# Side-chain replacements in a minibinder against a CpXC domain-containing protein

The target is a CpXC domain-containing protein from a Chloroflexota bacterium, possibly a single domain of it. Its site comprises a helix, neighbouring strands and loops, against which the 64-residue binder lays two helices.

Target sequence: MRRESTRVVCGFGHQFETSVYRSANVTRAPELRQAIVSGQFNLTICPVCANESYADVPFLYHDTETSLRVWVYPDRNRHAREEILAKIRRAAVIVNTVLPTDRSGPELIFGLDELRDLIA

Starting binder: NSKEEEEEKRAEQERRIAKALRAFTKRFVERVKKNPKPGETAKDLRQELLHRLEVMALEMLNAQ

Predicted structure:
């Protein structure tokens, strides 16, 4: 799975660049499933203060064995659920014109706790 | 009218995104052909491509 560079802010206000996953295909990369379960997924360490924190960016979780496709958004975005879901559905329609599939688009949940509950 | 103008803008946005997704798909296929990984199946590659396209499409919609 490919990581992408992003800027994050630690709990003490220090900004730094880190590599994050914007998608996790756990069928191809089972180590990512274990990282999610163990609290190590998209974990960052601030180079100034050594503070550990989750890089809270949206990412797409996919497991072909369970047919689970889920967008995981930050919990702080919960108030915008309907707007986010509408965009996810529009994205799925556009993708289907390029790479057709029989499947519905991804579902939407908020926070890693909800994801761990789904995959437990 | 204003409704027709909004529909045209939406349709144009979707065409731009689909065009970008097709271009990415072409590059993805070219990269895979250049650097095949042992044991990687066509099904695996299709699922990885689907992942990348879903992320890209949503990011492009959010940028508009």
């Amino acid at each position: 799975m490919r990581r992408e560079s992003t800027r994050v802010v630690c709990g003490f206000g220090h900004q730094f660049e880190t590599s994050v996953y914007r998608s996790a295909n756990v069928t191809r990369a089972p180590e990512l499933r274990q990282a999610i379960v163990s609290g190590q997924f998209n974990l960052t360490i601030c180079p100034v203060c050594a503070n550990e924190s989750y890089a809270d960016v949206p990412f797409l979780y996919h497991d072909t064995e369970t047919s689970l496709r889920v967008w995981v958004y930050p919990d702080r975005n919960r108030h915008a659920r309907e707007e986010i879901l509408a965009k996810i559905r529009r994205a799925a329609v556009i993708v289907n014109t390029v790479l057709p599939t029989d499947r519905s688009g991804p579902e939407l949940i908020f926070g890693l706790d909800e994801l761990r509950d789904l995959i437990a | 009218n204003s409704k027709e103008e909004e529909e045209e803008k939406r349709a144009e946005q979707e065409r731009r995104i689909a065009k970008a997704l097709r271009a990415f798909t072409k590059r993805f296929v070219e990269r895979v052909k250049k650097n095949p990984k042992p044991g990687e199946t066509a099904k695996d590659l299709r699922q990885e491509l689907l992942h990348r396209l879903e992320v890209m499409a949503l990011e492009m919609l959010n940028a508009q």

All structures here are computed, and every outcome is a prediction drawn from the modelled interface rather than a measurement. Each step modifies the running best, initially the starting binder.

## 1. E14A

On binder helix 1, Glu14 forms a salt bridge with target Arg90 and touches Ile94. Against the running best, E14A is predicted to be equivalent and is not kept. Alanine retains the Ile94 contact while binder Arg10 gains a backbone hydrogen bond with target Arg90, so the salt bridge appears dispensable.

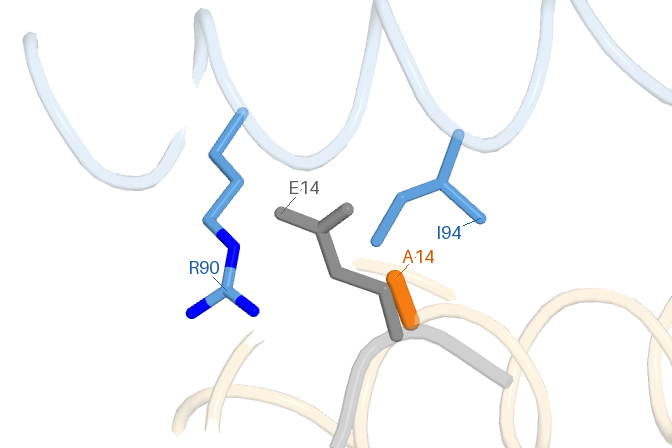
E14A beside target Arg90 and Ile94, with the old side chain gray, the new one orange and target residues blue. Throughout, dashed lines are the polar contacts of just the one model drawn; the text follows the consensus of the predictions, so the two can differ.

## 2. E14A/E54L/E59Q

E14A returns with two helix 2 replacements. Binder Glu54 pairs with target Arg69 and touches Val95 and Pro106; binder Glu59 pairs with target Arg22 but lies near the like-charged Glu4. Predicted binding is improved, and this variant becomes the running best.

Leu54 nestles among target Leu60, Ala92, Val95 and Pro106, and Gln59 hydrogen-bonds to target Glu4. Since E14A alone was neutral, the gain probably reflects better nonpolar packing, relief of charge repulsion, or both.

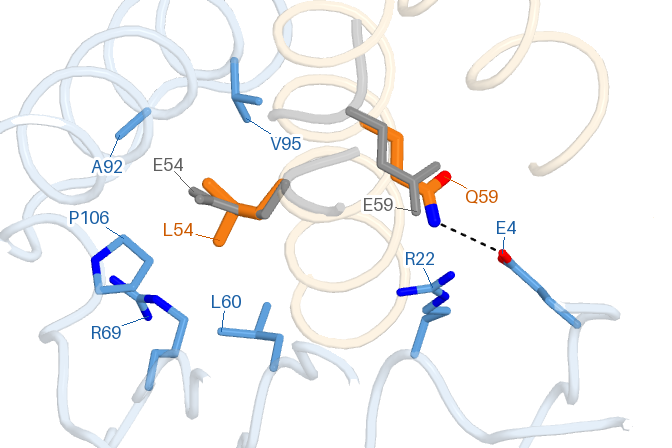
E54L/E59Q with target Glu4, Arg22, Leu60, Arg69, Ala92, Val95 and Pro106.

## 3. R52W

Arg52, on binder helix 2, lies near another positive charge, target Arg2. Computed affinity following R52W turns out essentially unchanged, so arginine stays. Tryptophan rests against target Met1 and Arg2, but packing against a potentially mobile chain end may be worth little.

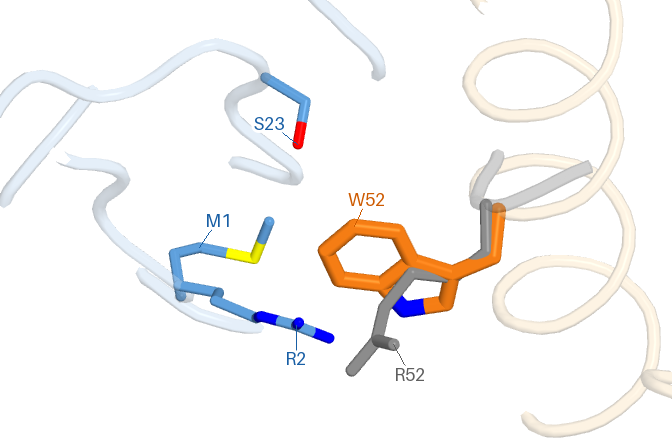
R52W with target Met1, Arg2 and Ser23.

## 4. L50K/L54D/L58A

Three helix 2 leucines change together: Leu50 touches target Leu99, Leu54 fills the pocket beside target Val95, and Leu58 meets target Trp71, Lys87, Ile88 and Ala91. The combination is predicted to destabilize the complex and is discarded.

Lys50 brings positive charge near target Arg69, Asp54 trades its packing for a salt bridge with that arginine, and Ala58 reaches only target Trp71. Lost hydrophobic contact is a plausible cause, though no single replacement can be blamed.

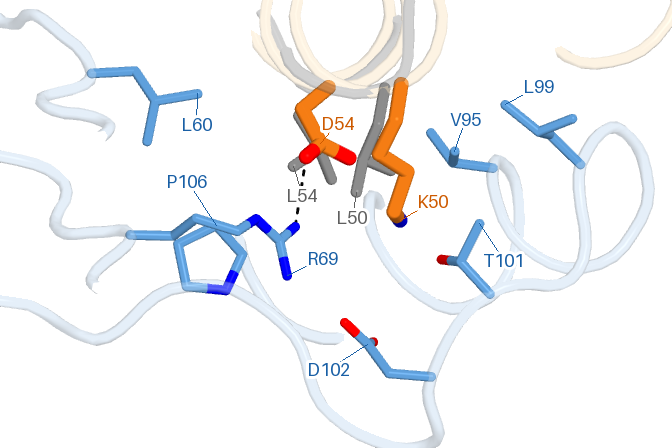
L50K/L54D with target Leu60, Arg69, Val95, Leu99 and Pro106.

## 5. R46E

Arg46, on binder helix 2, touches target Leu99 and hydrogen-bonds to the Pro100 backbone. R46E is predicted to bring no real change from the running best and is not adopted. Glutamate keeps the Leu99 contact without the hydrogen bond, suggesting that neither this bond nor the positive charge matters much.

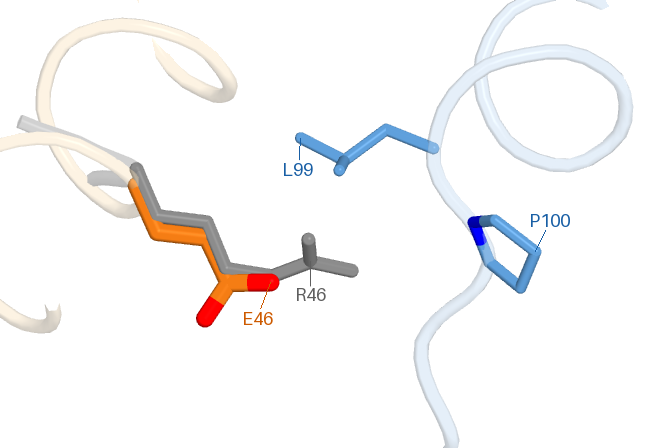
R46E with target Leu99 and Pro100.

## 6. A18F/L50D/L53F

Binder Ala18, on helix 1, grazes target Ile94, Thr97 and Val98. On helix 2, Leu50 and Leu53 both touch target Leu99, and Leu53 also meets Val95. The variant is computed to bind more weakly than the running best, which stands.

Both phenylalanines make contact with the target helix, and Asp50 pairs with target Arg69 and Arg103 but leaves Leu99. Meanwhile, binder Ala14 and Leu21 lose target Ile94, and binder Arg22 loses target Val98. The rings may displace helix 1, although the aspartate could also be responsible.

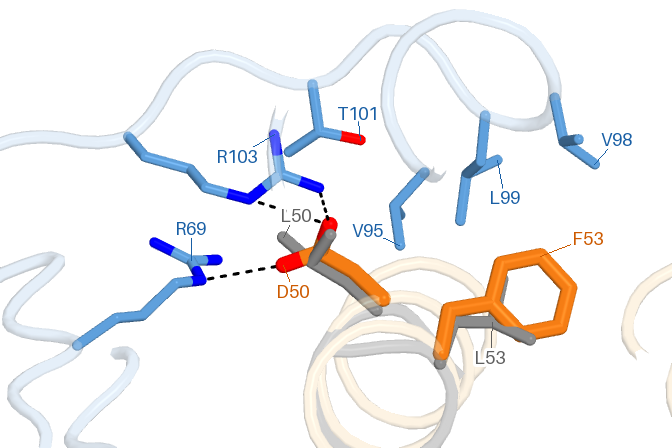
L50D/L53F with target Arg69, Val95, Val98, Leu99 and Arg103.

## 7. A11D

Ala11, on binder helix 1, makes no lasting contact with the target. In terms of modelled binding, the A11D variant is unchanged, and alanine remains. Aspartate finds no partner either, which probably explains the indifference.

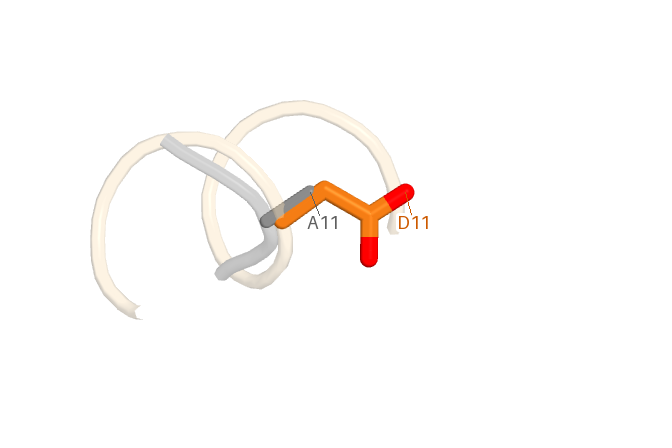
A11D, with no target residue near enough to draw.

## 8. A14G/H51F/L53K

Binder Ala14 touches target Ile94, and binder Leu53 touches target Val95 and Leu99. His51, on helix 2, hydrogen-bonds to target Ser23 and His62 and lies against Leu60. Predicted affinity after the triple replacement is lower, and it is set aside.

Gly14 only skims the target, Phe51 retains packing but cannot make the hydrogen bonds, and Lys53 loses target Leu99 while placing a charge beside Val95 and Val98. Any of these could contribute, as could glycine's tendency to loosen helices.

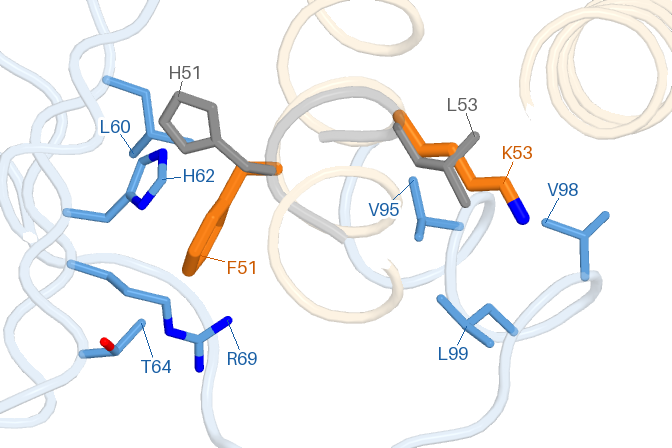
H51F/L53K with target Leu60, His62, Arg69, Val95, Val98 and Leu99.

## 9. L54Y

Binder Leu54 occupies the pocket formed by target Leu60, Ala92, Val95 and Pro106. L54Y is expected to leave the complex about as stable, so leucine is retained. Tyrosine preserves these contacts and extends to target Arg69 and Gly105. The pocket apparently accommodates a ring without rewarding the extra bulk.

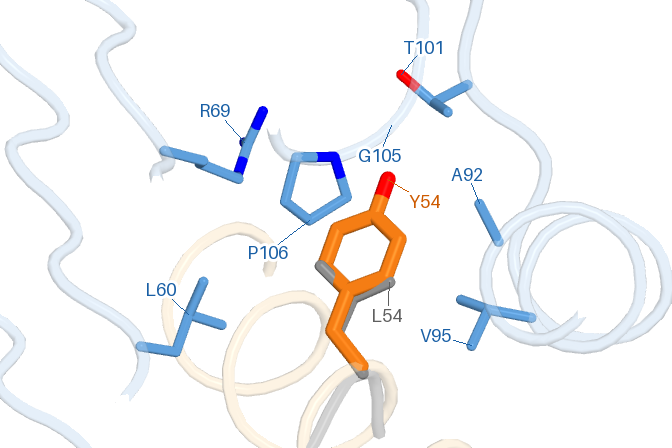
L54Y with target Leu60, Arg69, Ala92, Val95, Gly105 and Pro106.

## 10. Q47H

Gln47, on binder helix 2, hydrogen-bonds to target His62 and touches Thr64. Q47H is a predicted regression from the running best and is dropped. Histidine touches both residues but loses the hydrogen bond, and binder Glu48 loses its salt bridge with target Arg28. A rigid ring may satisfy this polar site less readily than a flexible amide.

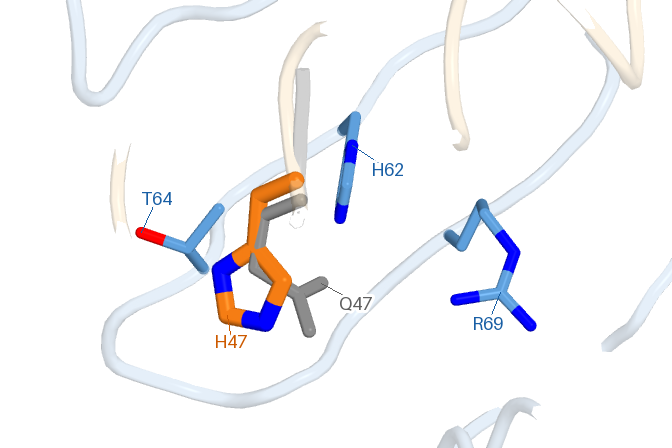
Q47H with target His62, Thr64 and Arg69.

## 11. R22L

Arg22, on binder helix 1, leans against target Val98. R22L is predicted to be on a par with the running best and is not carried forward. Leucine scarcely reaches the valine, implying that this contact contributes little.

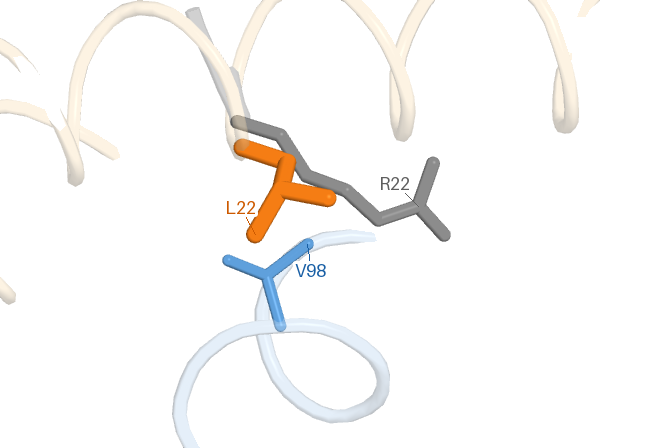
R22L beside target Val98.

## 12. A14W/L54Q/Q59Y

Before replacement, binder Ala14 touches target Ile94, binder Leu54 fills its nonpolar pocket, and binder Gln59 hydrogen-bonds to target Glu4. Modelled binding of the variant is impaired, leaving the running best in place.

Trp14 spreads across target Arg90, Val93 and Ile94, while binder Arg10 and Gln13 lose their hold on Arg90. Gln54 hydrogen-bonds to target Arg69 but leaves Leu60 and Ala92; Tyr59 exchanges target Glu4 for Arg22 and Trp71. Crowding at position 14 and poorer packing at 54 are both credible explanations.

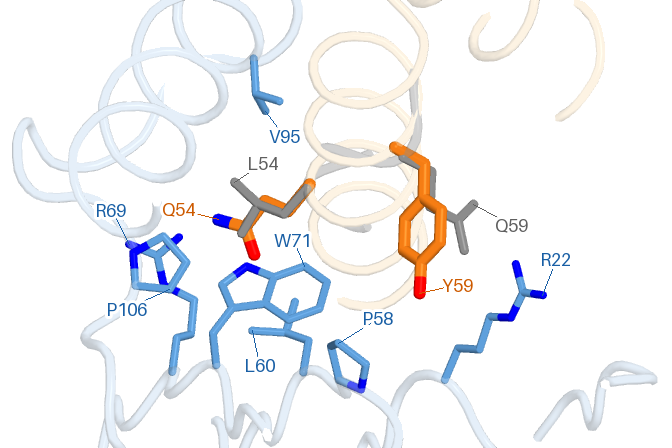
L54Q/Q59Y with target Arg22, Leu60, Arg69, Trp71, Val95 and Pro106.

## 13. A18S/V55R/L58H

Binder Ala18 brushes the target helix. On helix 2, Val55 touches target Leu60 and Trp71, while Leu58 lies between target Trp71 and the helix bearing Lys87, Ile88 and Ala91. Computed affinity comes out about the same, and none of the replacements is kept.

Ser18 remains marginal. Arg55 retains target Trp71 and pairs with Glu4, which binder Gln59 releases. His58 keeps most of the leucine's packing and hydrogen-bonds to target Tyr73. New polar interactions may offset the lost contacts.

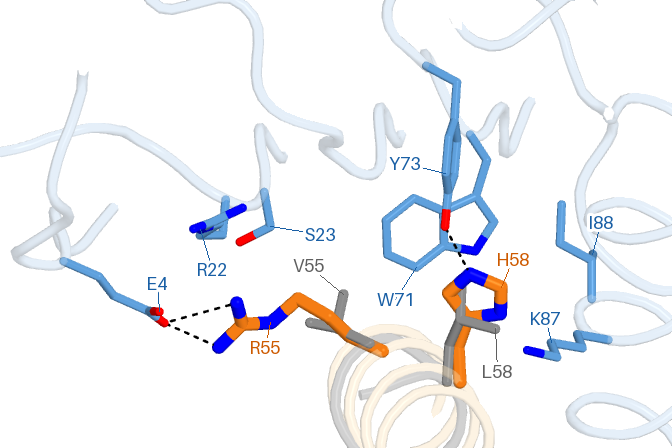
V55R/L58H with target Glu4, Arg22, Trp71, Tyr73, Lys87 and Ile88.

## 14. Q47W/V55A/A57L

On binder helix 2, Gln47 hydrogen-bonds to target His62, Val55 touches target Leu60 and Trp71, and Ala57 faces target Ala91. Together, the replacements are predicted to destabilize the complex severely, and they are discarded.

Trp47 touches target His62 without the hydrogen bond, and Ala55 almost loses target Trp71. Leu57 adds contact with target Ile94, but binder Arg10 detaches from target Arg90, perhaps because the added bulk shifts the helices. The effect at 47 echoes Q47H, though the individual contributions are unresolved.

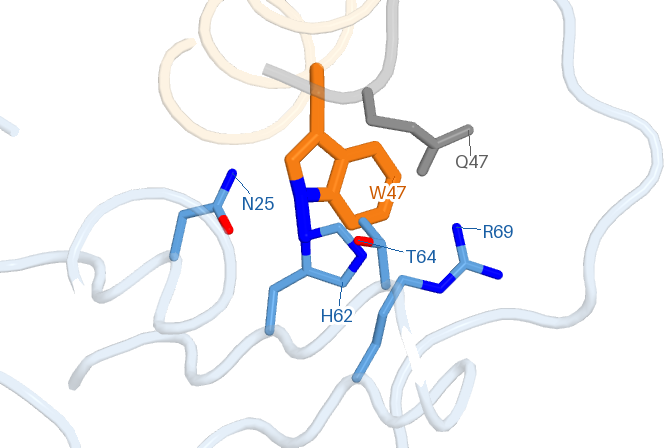
Q47W with target Asn25, His62, Thr64 and Arg69.

## 15. H51N

Binder His51 lies over the target strands, touching Leu60 and hydrogen-bonding to Ser23 and His62. H51N is a predicted improvement and becomes the running best.

Asparagine gives up target Ser23, keeps Leu60 and His62, and gains a hydrogen bond to Arg69. Nearby, binder Asp44 forms a salt bridge with target Arg28 as binder Glu48 loses contacts. A compact amide that both donates and accepts hydrogen bonds probably fits here better than histidine or the phenylalanine of step 8.

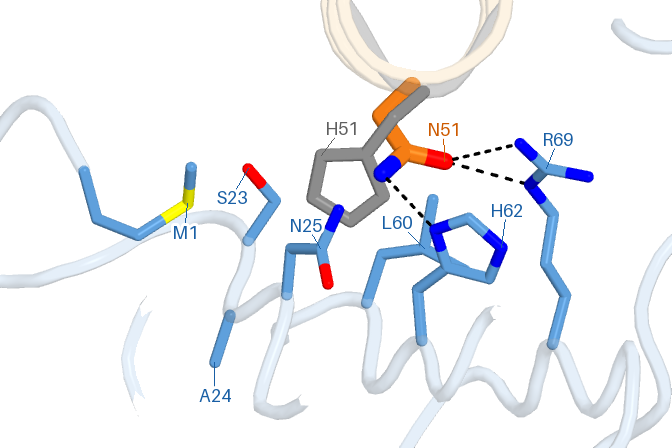
H51N with target Ser23, Asn25, Leu60, His62 and Arg69.

## 16. L21Y

Leu21, on binder helix 1, sits against target Ile94, Val95 and Val98. L21Y is predicted to bind far more weakly than the running best and is not retained. Tyrosine touches the same residues, so local contacts do not explain the drop. Its larger ring may strain the fit, consistent with binder Leu58 losing target Ala91 and binder Asp44 losing target Arg28.

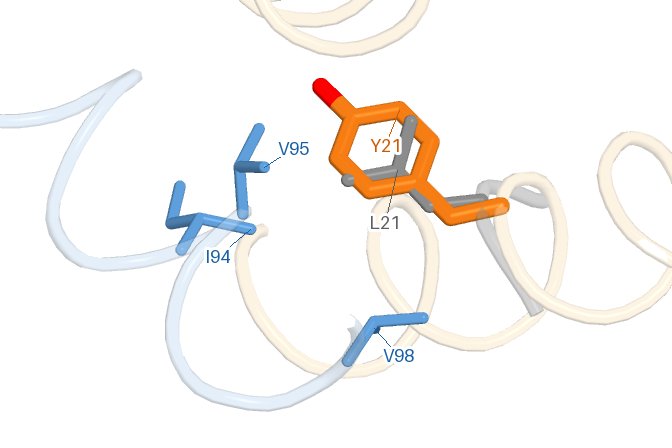
L21Y with target Ile94, Val95 and Val98.

## What the target asks of a binder

The best design overall is that of step 15, carrying E14A/H51N/E54L/E59Q. It has a confidently modelled interface and is predicted to bind far better than the starting binder.

Final binder: NSKEEEEEKRAEQARRIAKALRAFTKRFVERVKKNPKPGETAKDLRQELLNRLLVMALQMLNAQ

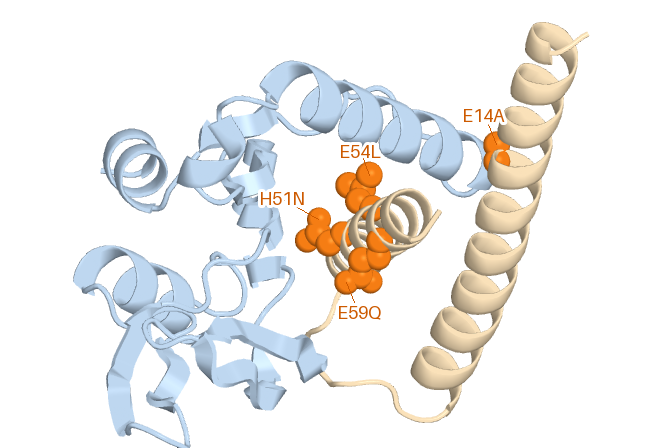
The final complex, with the target pale blue, the binder pale orange and side chains differing from the start as orange spheres.

The predictions favor a closely fitted hydrophobic core around target Ile94, Val95, Val98 and Leu99. Binder position 21 prefers leucine to tyrosine, and position 54 suits leucine or tyrosine, reaching target Leu60 and Ala92. Evidence for retaining binder Leu50 and Leu53 comes only from combined replacements. Binder positions 55 and 58 appear to need enough side chain to cover target Trp71, though polar residues can serve.

Against target His62 and Arg69, the predictions favor amides, binder Gln47 and Asn51, over rings. Neutral binder Gln59 plausibly suits target Glu4, while positions 11, 22, 46 and 52 tolerate the replacements tried.

The models argue against trading core packing for salt bridges and, more tentatively, against bulky residues at binder positions 14, 18 and 57, where alanine suffices.